# Shaping an antibody Fv against toxin RelE2

A tryptophan on a short strand marks this site on the bacterial toxin RelE2, flanked by helices bearing aliphatic and charged side chains. All structures and binding effects described here are computed, not measured.

Target: MPIVWLPAAVQDIIHIRTYISDNDPVSARNVAQRIDQSVSNLAKMPNMGRPGRLLGTRELVVSGTPYLAVYRVQNSRVEILRVLHGRQPFPDNDTI

Starting Fv: VH: QVQLQQSGAELVRAGSSVKMSCKASGYTFTNSFMNWVKQRPGQGLEWIGYIFVIIGSTSYNEKFKGKTTLTVDRSSSTAYMQLRSLTSEDAAVYFCARGIVKGKYPPHGMLDSWGQGTTLTVSS VL: DIQMTQTTSSLSASLGDRVTISCRASQDVSSYLNWYQQKPDGTVKLLIYYASKLESGVPSRFSGSGSGTDYSLTISNLEHEDIATYFCQQGNSYTSTFGGGTKLEIK

Predicted starting complex, target first:
């Protein structure tokens, strides 16, 4: 099942990478790798995330990081909607 | 100014592999998708796949799975495409092309800057 | 996959003419439709994105229109430099697909 990165998720990744790289470049590379590994598993196991706080979504904790991927399975693909820090205020449906 | 400089023409024997490169400059390489596109002589354009540079995630056209491997070297701002088990049907010009976020548009589906192309010739 | 069809493979026109190139998608692409120009030397550039948005540096005589499954590229005031092949491309699905191209010649 293909993985599609929606614009908000791409911006989330860019923001996360920029923030970490300014403070700890080694950690930025590690977080990027963990995000890739965790999200790639959804291609084969699209239901491995927990049911999300937003209707119609699921959430995958990115192992070894404080981040989670908000996603949905739709149109025979996994759509990555957001990548959020676990302590961020959760967006409403209008921001996805 | 955005530039994508591709490696030179390749002449390669059928059955072997080739790896071609696309060096990016004039923008933040990691914040983009690098796409690859095939064009056989006198034919249209065929999308091969992309790599989301910042995290290394790849997506392939099903036709090219098993044929193609996309990688990046972020330190040199260079993307690579490897083709294996070459046949005469692989003889083509191969382009790299950048995708970026523009508004709500899916960033991997709009190719705003293109390399000059790398010509691959396959000999028997 | 979404199939993109450009039924006109070749088009001949005169300098100063207005031409329209059509593109049809096999399903709704929600205006995630782009147009590219390939010059005779093989170089490719983006002209129009999101069906109607003009890319920076592209002359205003190029315009795009359409929605759903039917899209078109219009070139007004044809110039010699517009000799090229024009491709539509859908960017709505995970698999990007191109039309077969329309070659424009100036007679």
């Amino acid at each position: 099942m293909p993985i599609v990165w929606l614009p908000a998720a791409v911006q989330d990744i860019i923001h996360i990478r920029t923030y970490i790289s300014d403070n700890d470049p080694v950690s930025a590379r590690n977080v990027a790798q963990r995000i890739d590994q965790s999200v790639s598993n959804l291609a084969k196991m699209p239901n491995m995330g927990r049911p999300g706080r937003l209707l119609g979504t699921r959430e995958l904790v990115v192992s070894g990081t404080p981040y989670l991927a908000v996603y949905r399975v739709q149109n025979s693909r996994v759509e990555i909607l957001r990548v959020l820090h676990g302590r961020q205020p959760f967006p409403d449906n209008d921001t996805i | 100014q955005v530039q994508l400089q591709q490696s030179g023409a390749e002449l390669v024997r059928a059955g072997s592999s080739v790896k071609m490169s696309c060096k990016a400059s004039g923008y933040t390489f990691t914040n983009s998708f690098m796409n690859w596109v095939k064009q056989r002589p006198g034919q249209g354009l065929e999308w091969i796949g992309y790599i989301f540079v910042i995290i290394g995630s790849t997506s392939y056209n099903e036709k090219f799975k098993g044929k193609t491997t996309l990688t990046v070297d972020r330190s040199s701002s260079t993307a690579y495409m490897q083709l294996r088990s070459l046949t005469s049907e692989d003889a083509a010009v191969y382009f790299c092309a950048r995708g970026i976020v523009k508004g709500k548009y899916p960033p991997h589906g709009m190719l705003d800057s293109w390399g000059q192309g790398t010509t691959l010739t396959v000999s028997s | 996959d979404i199939q993109m069809t450009q039924t006109t493979s070749s088009l001949s026109a005169s300098l100063g003419d207005r031409v329209t190139i059509s593109c049809r998608a096999s399903q709704d692409v929600s205006s995630y439709l782009n147009w590219y120009q390939q010059k005779p030397d093989g170089t490719v550039k983006l002209l129009i994105y999101y069906a109607s948005k003009l890319e920076s540096g592209v002359p205003s005589r190029f315009s795009g229109s359409g929605s759903g499954t039917d899209y078109s590229l219009t070139i007004s005031n044809l110039e010699h430099e517009d000799i090229a092949t024009y491709f539509c491309q859908q960017g709505n699905s995970y698999t990007s697909t191109f039309g077969g191209g329309t070659k424009l010649e100036i007679k």

Binder residues are labelled HC (heavy chain) or LC (light chain) and numbered sequentially along each chain; unlabelled residues are the target's. Each round tests a swap against the baseline, the best design so far, which changes only when a swap improves on it.

## Round 1: HC Gly56Lys

HC Gly56, in CDR-H2, grazes Asp36. The variant's predicted grip neither tightens nor loosens appreciably, so the baseline stands. Lysine also only grazes Asp36, forming no salt bridge that would reward its charge.

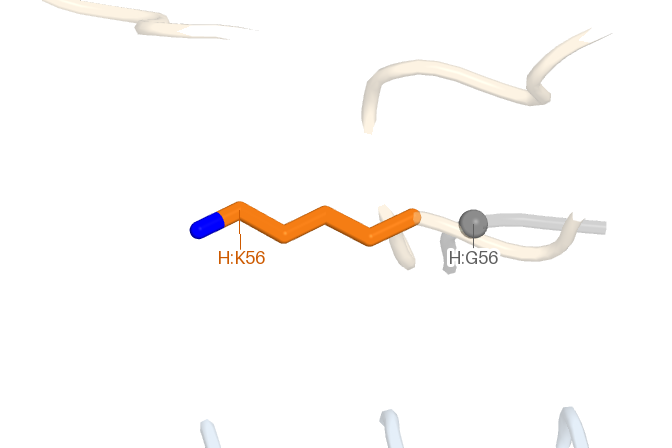
HC Gly56Lys, with the old side chain gray and the new orange; target residues, blue in these close-ups, are too distant to appear here. Throughout, dashed lines are the polar contacts of just the one model drawn; the discussion ignores those that don't recur across predictions.

## Round 2: HC Pro107Gln

HC Pro107, in CDR-H3, lightly touches Trp5 and Val10. The variant is predicted to bind less avidly than the baseline. Glutamine makes no lasting contact, and the loop may miss proline's rigidity.

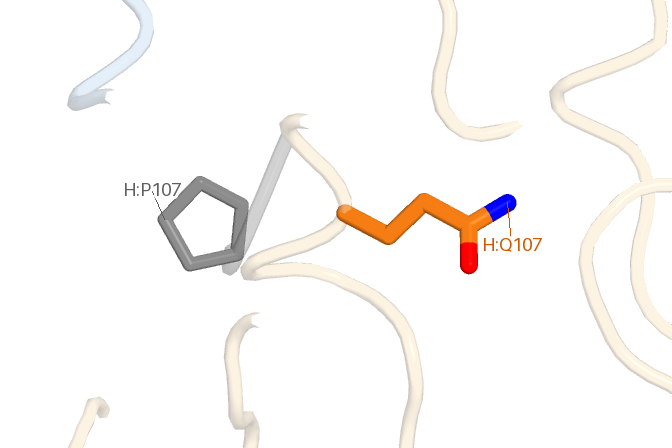
HC Pro107Gln, with the old binder laid onto the new pose and no target residue near enough to draw.

## Round 3: HC Phe52Tyr

HC Phe52, in CDR-H2, packs against Trp5, Val10 and Ile13. The computed binding outlook is strongly negative. No reliable pose emerges, perhaps because this hydrophobic patch cannot accommodate an added hydroxyl.

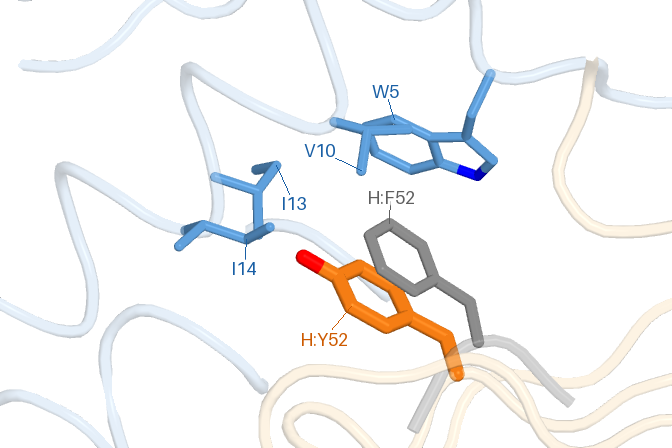
HC Phe52Tyr laid onto the earlier pose, with Trp5, Val10, Ile13 and Ile14.

## Round 4: HC Ser57Pro

HC Ser57, in CDR-H2, skims Trp5 and Asp36. In this binder, proline sharply reduces predicted binding. The variant cannot be placed with confidence; proline restricts the backbone and removes its amide hydrogen, which may distort the loop.

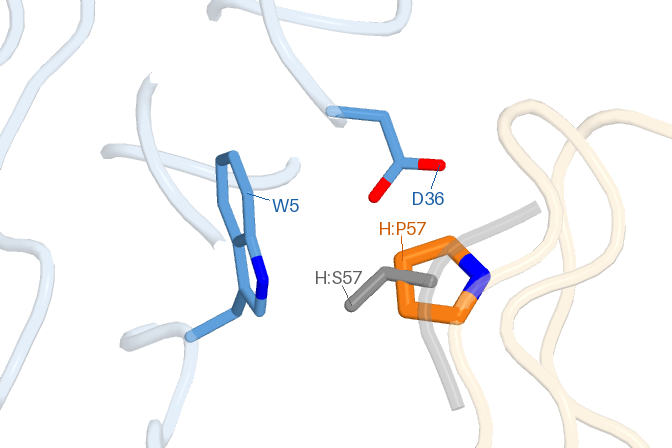
HC Ser57Pro beside Trp5 and Asp36.

## Round 5: HC Ile55Leu

HC Ile55, in CDR-H2, rests against Trp5, Ala32 and Asp36. The modelled grip tightens, and this variant becomes the baseline. Leucine keeps Trp5 and Ala32 while trading Asp36 for Ile13, and HC Val101 gains Gln11. Moving the side-chain branch outward may suit this particular pose.

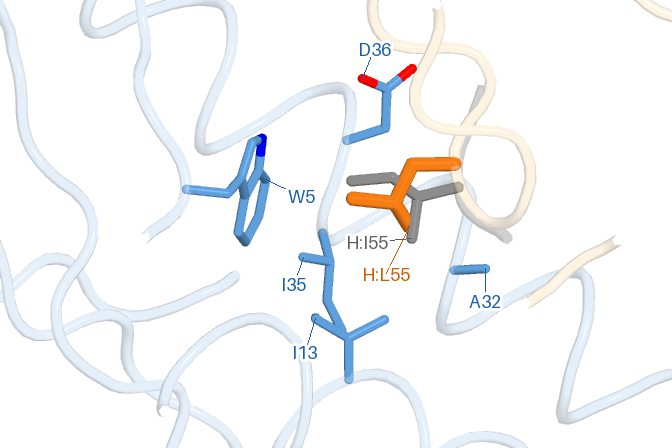
HC Ile55Leu among Trp5, Ile13, Ala32, Ile35 and Asp36.

## Round 6: HC Asn31Asp

HC Asn31, in CDR-H1, packs against Ile14. The variant is expected to bind less avidly than the baseline. Aspartate keeps that contact but forms no salt bridge in this pose, so its charge may be shedding water without compensation.

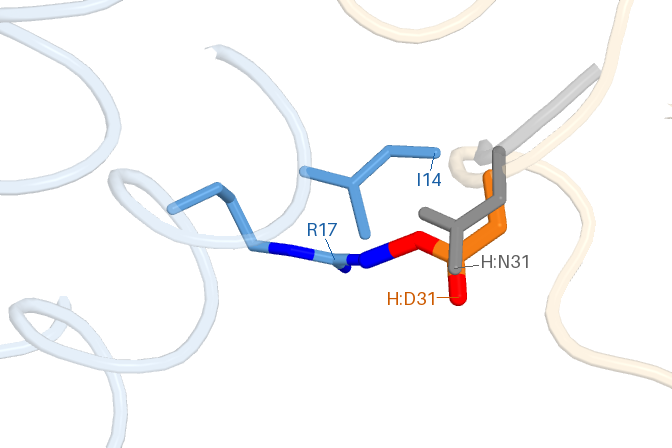
HC Asn31Asp near Ile14 and Arg17.

## Round 7: HC Leu55Met

HC Leu55 contacts Trp5, Ile13 and Ala32. The predicted outlook for binding is negative. Methionine exchanges Ala32 for Ile35 and Asp36, while HC Phe52 loses Ile13 and HC Ser57 loses a hydrogen bond to Asp36. The longer, unbranched chain may unsettle its neighbors.

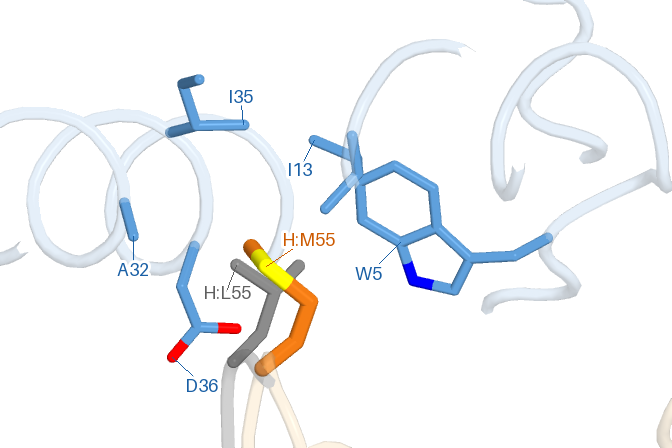
HC Leu55Met among Trp5, Ile13, Ala32, Ile35 and Asp36.

## Round 8: HC Lys104Leu

HC Lys104, in CDR-H3, just reaches Pro7. Leucine here greatly reduces computed binding and leaves no dependable pose. So faint an original contact does not explain the loss.

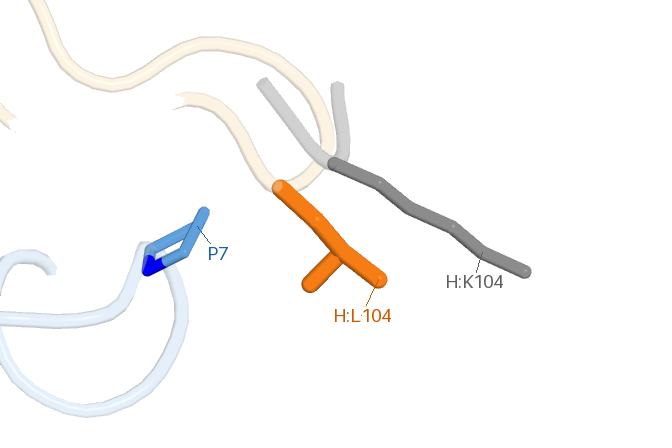
HC Lys104Leu laid onto the earlier pose, with Pro7.

## Round 9: HC Pro106Val

HC Pro106, in CDR-H3, also brushes Pro7. The predicted grip tightens greatly, and valine joins the baseline.

Valine itself still only brushes Pro7. Elsewhere, the HC Gly103 backbone gains a hydrogen bond to Gln11, LC Ser93 packs against Leu6 and LC Tyr94 against Val4, although the HC Ile54 backbone loses its bond to Arg17. Removing proline's constraint may let CDR-H3 and the adjacent light chain settle more favorably.

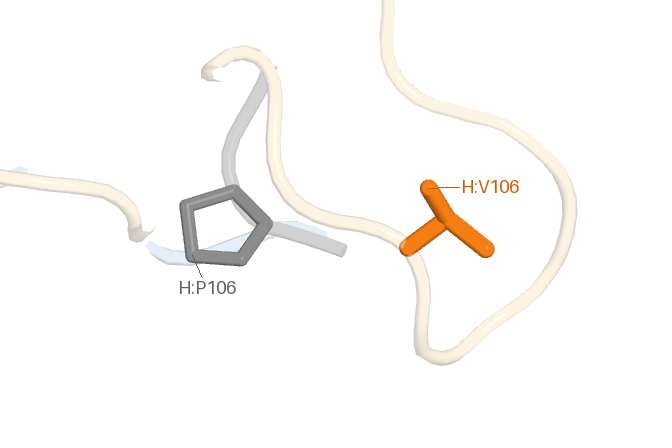
HC Pro106Val, with the old binder laid onto the new pose and no target residue near enough to draw.

## Round 10: HC Thr30Gln

HC Thr30, in CDR-H1, lies at the fringe of Arg17. The variant is predicted to bind far less avidly than the baseline. Glutamine gets no firmer hold, and contacts vanish between HC Leu55 and Asp36, HC Gly103 and Gln11, and LC Ser93 and Leu6. The longer side chain may shift the whole pose.

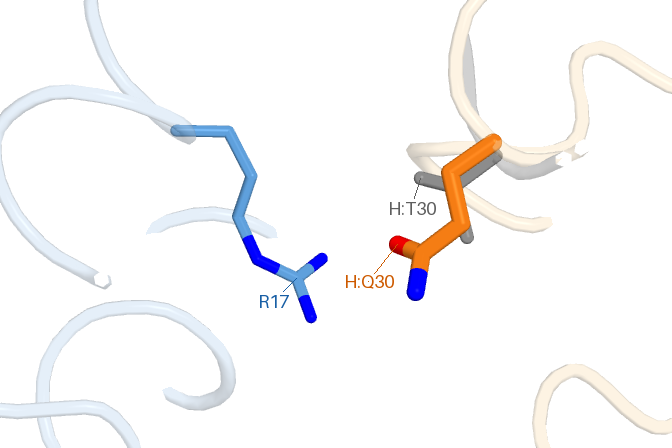
HC Thr30Gln beside Arg17.

## Round 11: HC His108Ile

HC His108, in CDR-H3, grazes Trp5 and Val10. The modelled binding outlook is strongly negative. Isoleucine has no stable target contact, and the same distant contacts disappear as in round 10. Histidine may therefore help hold the loop in shape.

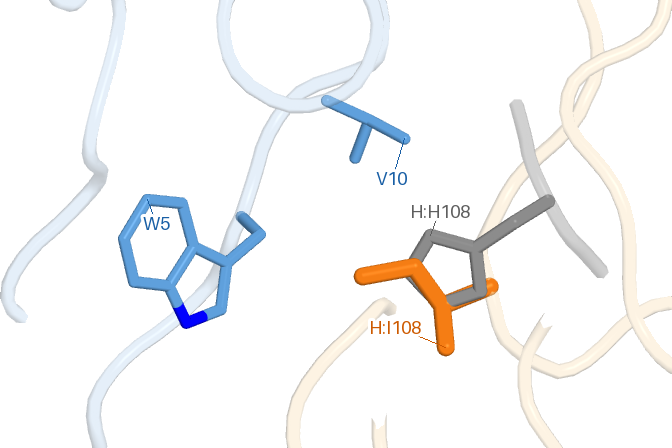
HC His108Ile near Trp5 and Val10.

## Round 12: HC Phe33Met

HC Phe33, in CDR-H1, leans on Val10. In this binder, methionine reduces predicted binding. It still meets Val10, but the HC Ser57 hydrogen bond to Asp36 is lost. A rigid ring probably packs here better than a flexible chain.

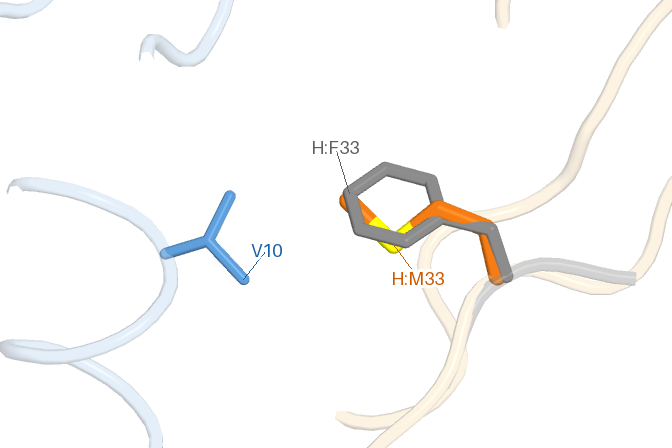
HC Phe33Met against Val10.

## Round 13: LC Ser93Ile

LC Ser93, in CDR-L3, packs against Leu6. The computed grip loosens greatly. Isoleucine adds Val4 and Glu79, but LC Tyr94 loses Pro2 and HC Ser57 loses its bond to Asp36. The extra bulk may push the binder out of register, so touching more need not help.

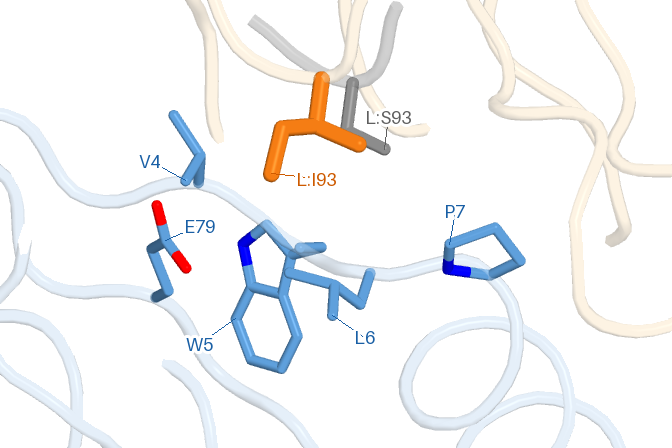
LC Ser93Ile with Val4, Trp5, Leu6, Pro7 and Glu79.

## Round 14: HC Leu55Ile

HC Leu55 now contacts Trp5, Ile13, Ala32 and Asp36. This reversion is predicted to bind about as well as the baseline, so leucine stays. Isoleucine keeps those partners and adds Ile35, while the HC Ser57 bond to Asp36 disappears. Leucine's earlier advantage apparently depends on context, and that bond seems dispensable.

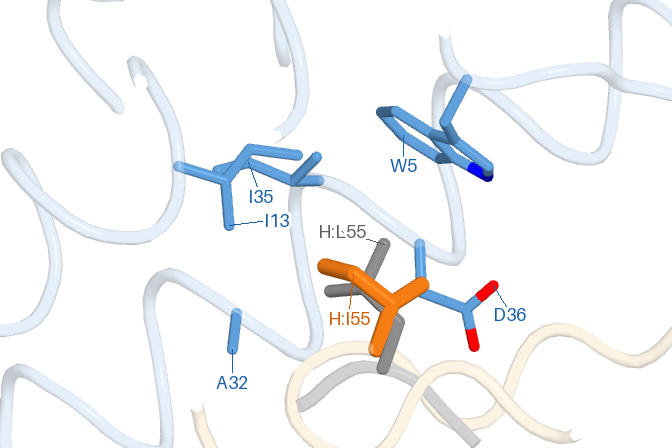
HC Leu55Ile among Trp5, Ile13, Ala32, Ile35 and Asp36.

## Round 15: HC Asn31Asp

HC Asn31 still packs against Ile14, in a baseline that now carries HC Val106. The predicted outlook is positive, and aspartate is carried forward.

It keeps Ile14 and forms a salt bridge with Arg17. Arg29 also gains a hydrogen bond from the HC Ile54 backbone and packs against framework residue HC Arg74. Since round 6, HC Pro106Val has probably adjusted the pose enough for the charge to find a partner.

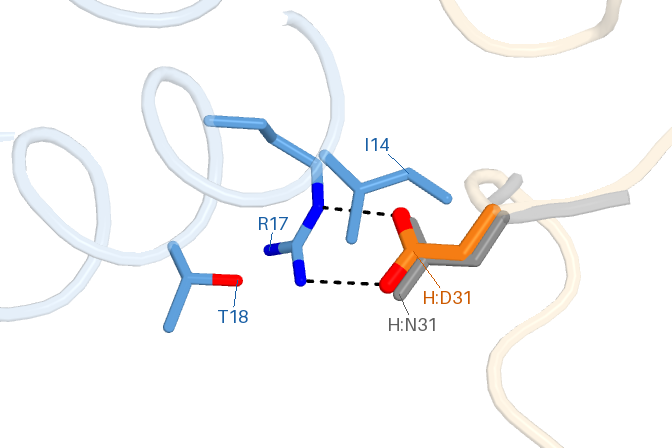
HC Asn31Asp with Ile14, Arg17 and Thr18.

## Round 16: HC Thr30Ser

HC Thr30 now hydrogen-bonds to Arg17. Serine leaves predicted binding essentially unaltered, so threonine remains. The bond survives, suggesting that a short hydroxyl side chain suffices, with or without the methyl group.

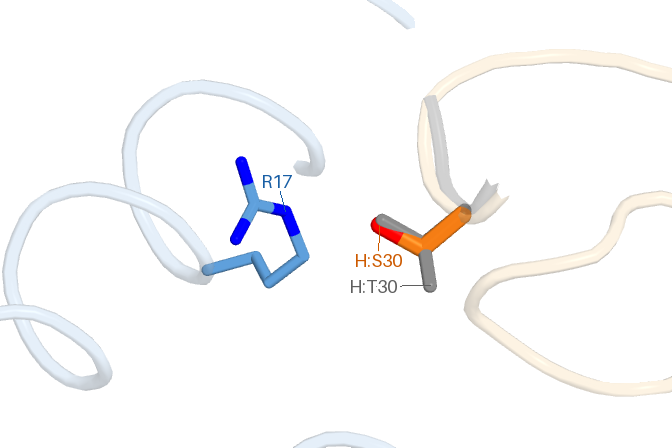
HC Thr30Ser beside Arg17.

## Round 17: HC Phe52Leu

HC Phe52 still sits against Trp5, Val10 and Ile13. The modelled grip loosens drastically, and no trustworthy pose remains. Together with the tyrosine result, this suggests that the patch needs both the shape and the nonpolar character of a phenyl ring.

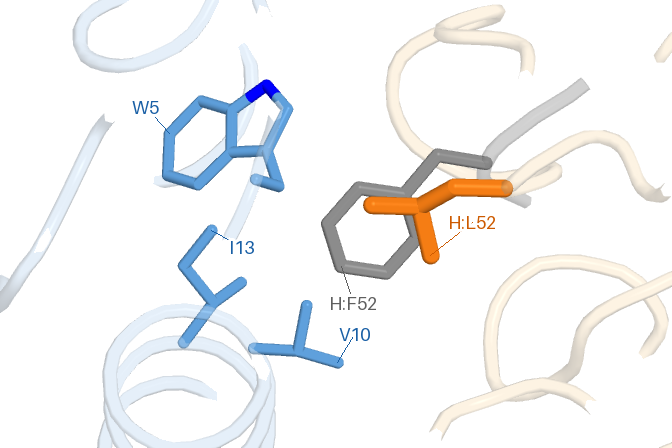
HC Phe52Leu with Trp5, Val10 and Ile13.

## Round 18: HC Gly103Val

HC Gly103, in CDR-H3, hydrogen-bonds to Gln11 through its backbone. The variant is expected to bind far less avidly than the baseline.

Valine makes no lasting contact, HC Val101 loses Gln11, and HC Ile54 and HC Arg74 lose Arg29. New contacts from HC Val106 to Val4 and from the LC Asn92 backbone to Arg77 do not compensate. The loop may require a conformation that glycine adopts more easily.

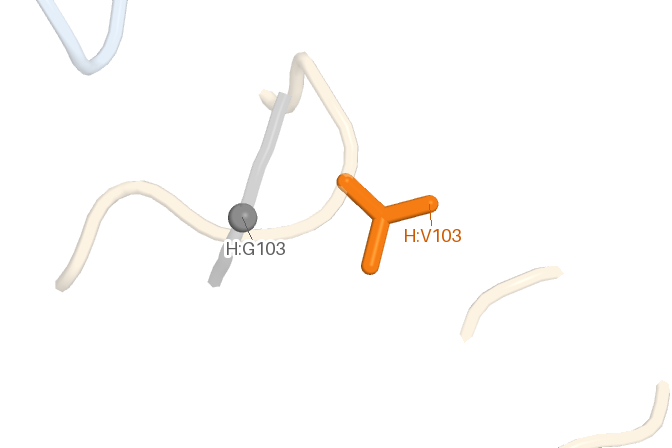
HC Gly103Val, with the old binder laid onto the new pose and no target residue near enough to draw.

## The resulting design

The best design, from round 15, carries HC Asn31Asp, HC Ile55Leu and HC Pro106Val. It is predicted to bind far better than the starting Fv, with a confidently modelled interface.

Final Fv: VH: QVQLQQSGAELVRAGSSVKMSCKASGYTFTDSFMNWVKQRPGQGLEWIGYIFVILGSTSYNEKFKGKTTLTVDRSSSTAYMQLRSLTSEDAAVYFCARGIVKGKYVPHGMLDSWGQGTTLTVSS VL: DIQMTQTTSSLSASLGDRVTISCRASQDVSSYLNWYQQKPDGTVKLLIYYASKLESGVPSRFSGSGSGTDYSLTISNLEHEDIATYFCQQGNSYTSTFGGGTKLEIK

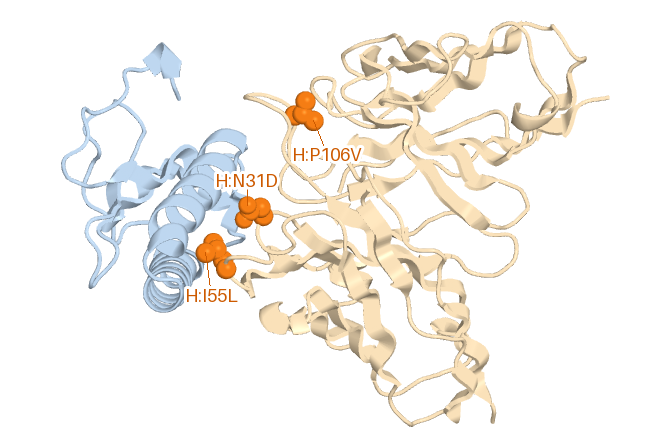
The final complex, with the target pale blue, the binder pale orange and the changed side chains as orange spheres.

## What RelE2 asks of a binder

The predictions favor a closely fitted hydrophobic center: HC Phe52 against Trp5, Val10 and Ile13, HC Phe33 on Val10, and a branched leucine or isoleucine at HC position 55. HC Ile54 and HC Val101 extend this packing along the helix, while LC Tyr94 covers Pro2, Val4 and Arg77.

At the rim, they favor short polar side chains. Arg17 takes a hydroxyl from HC position 30 and an aspartate at HC position 31, provided the salt bridge can form. LC Ser93 fits against Leu6 and hydrogen-bonds to the Trp5 backbone.

In CDR-H3, the preferred pattern is HC Val106 with HC Gly103, Lys104, Pro107 and His108 retained, even though most of these make little direct contact. The models argue against replacing either central phenylalanine, adding bulk at HC position 30 or LC position 93, and placing methionine at HC position 55 or proline at HC position 57.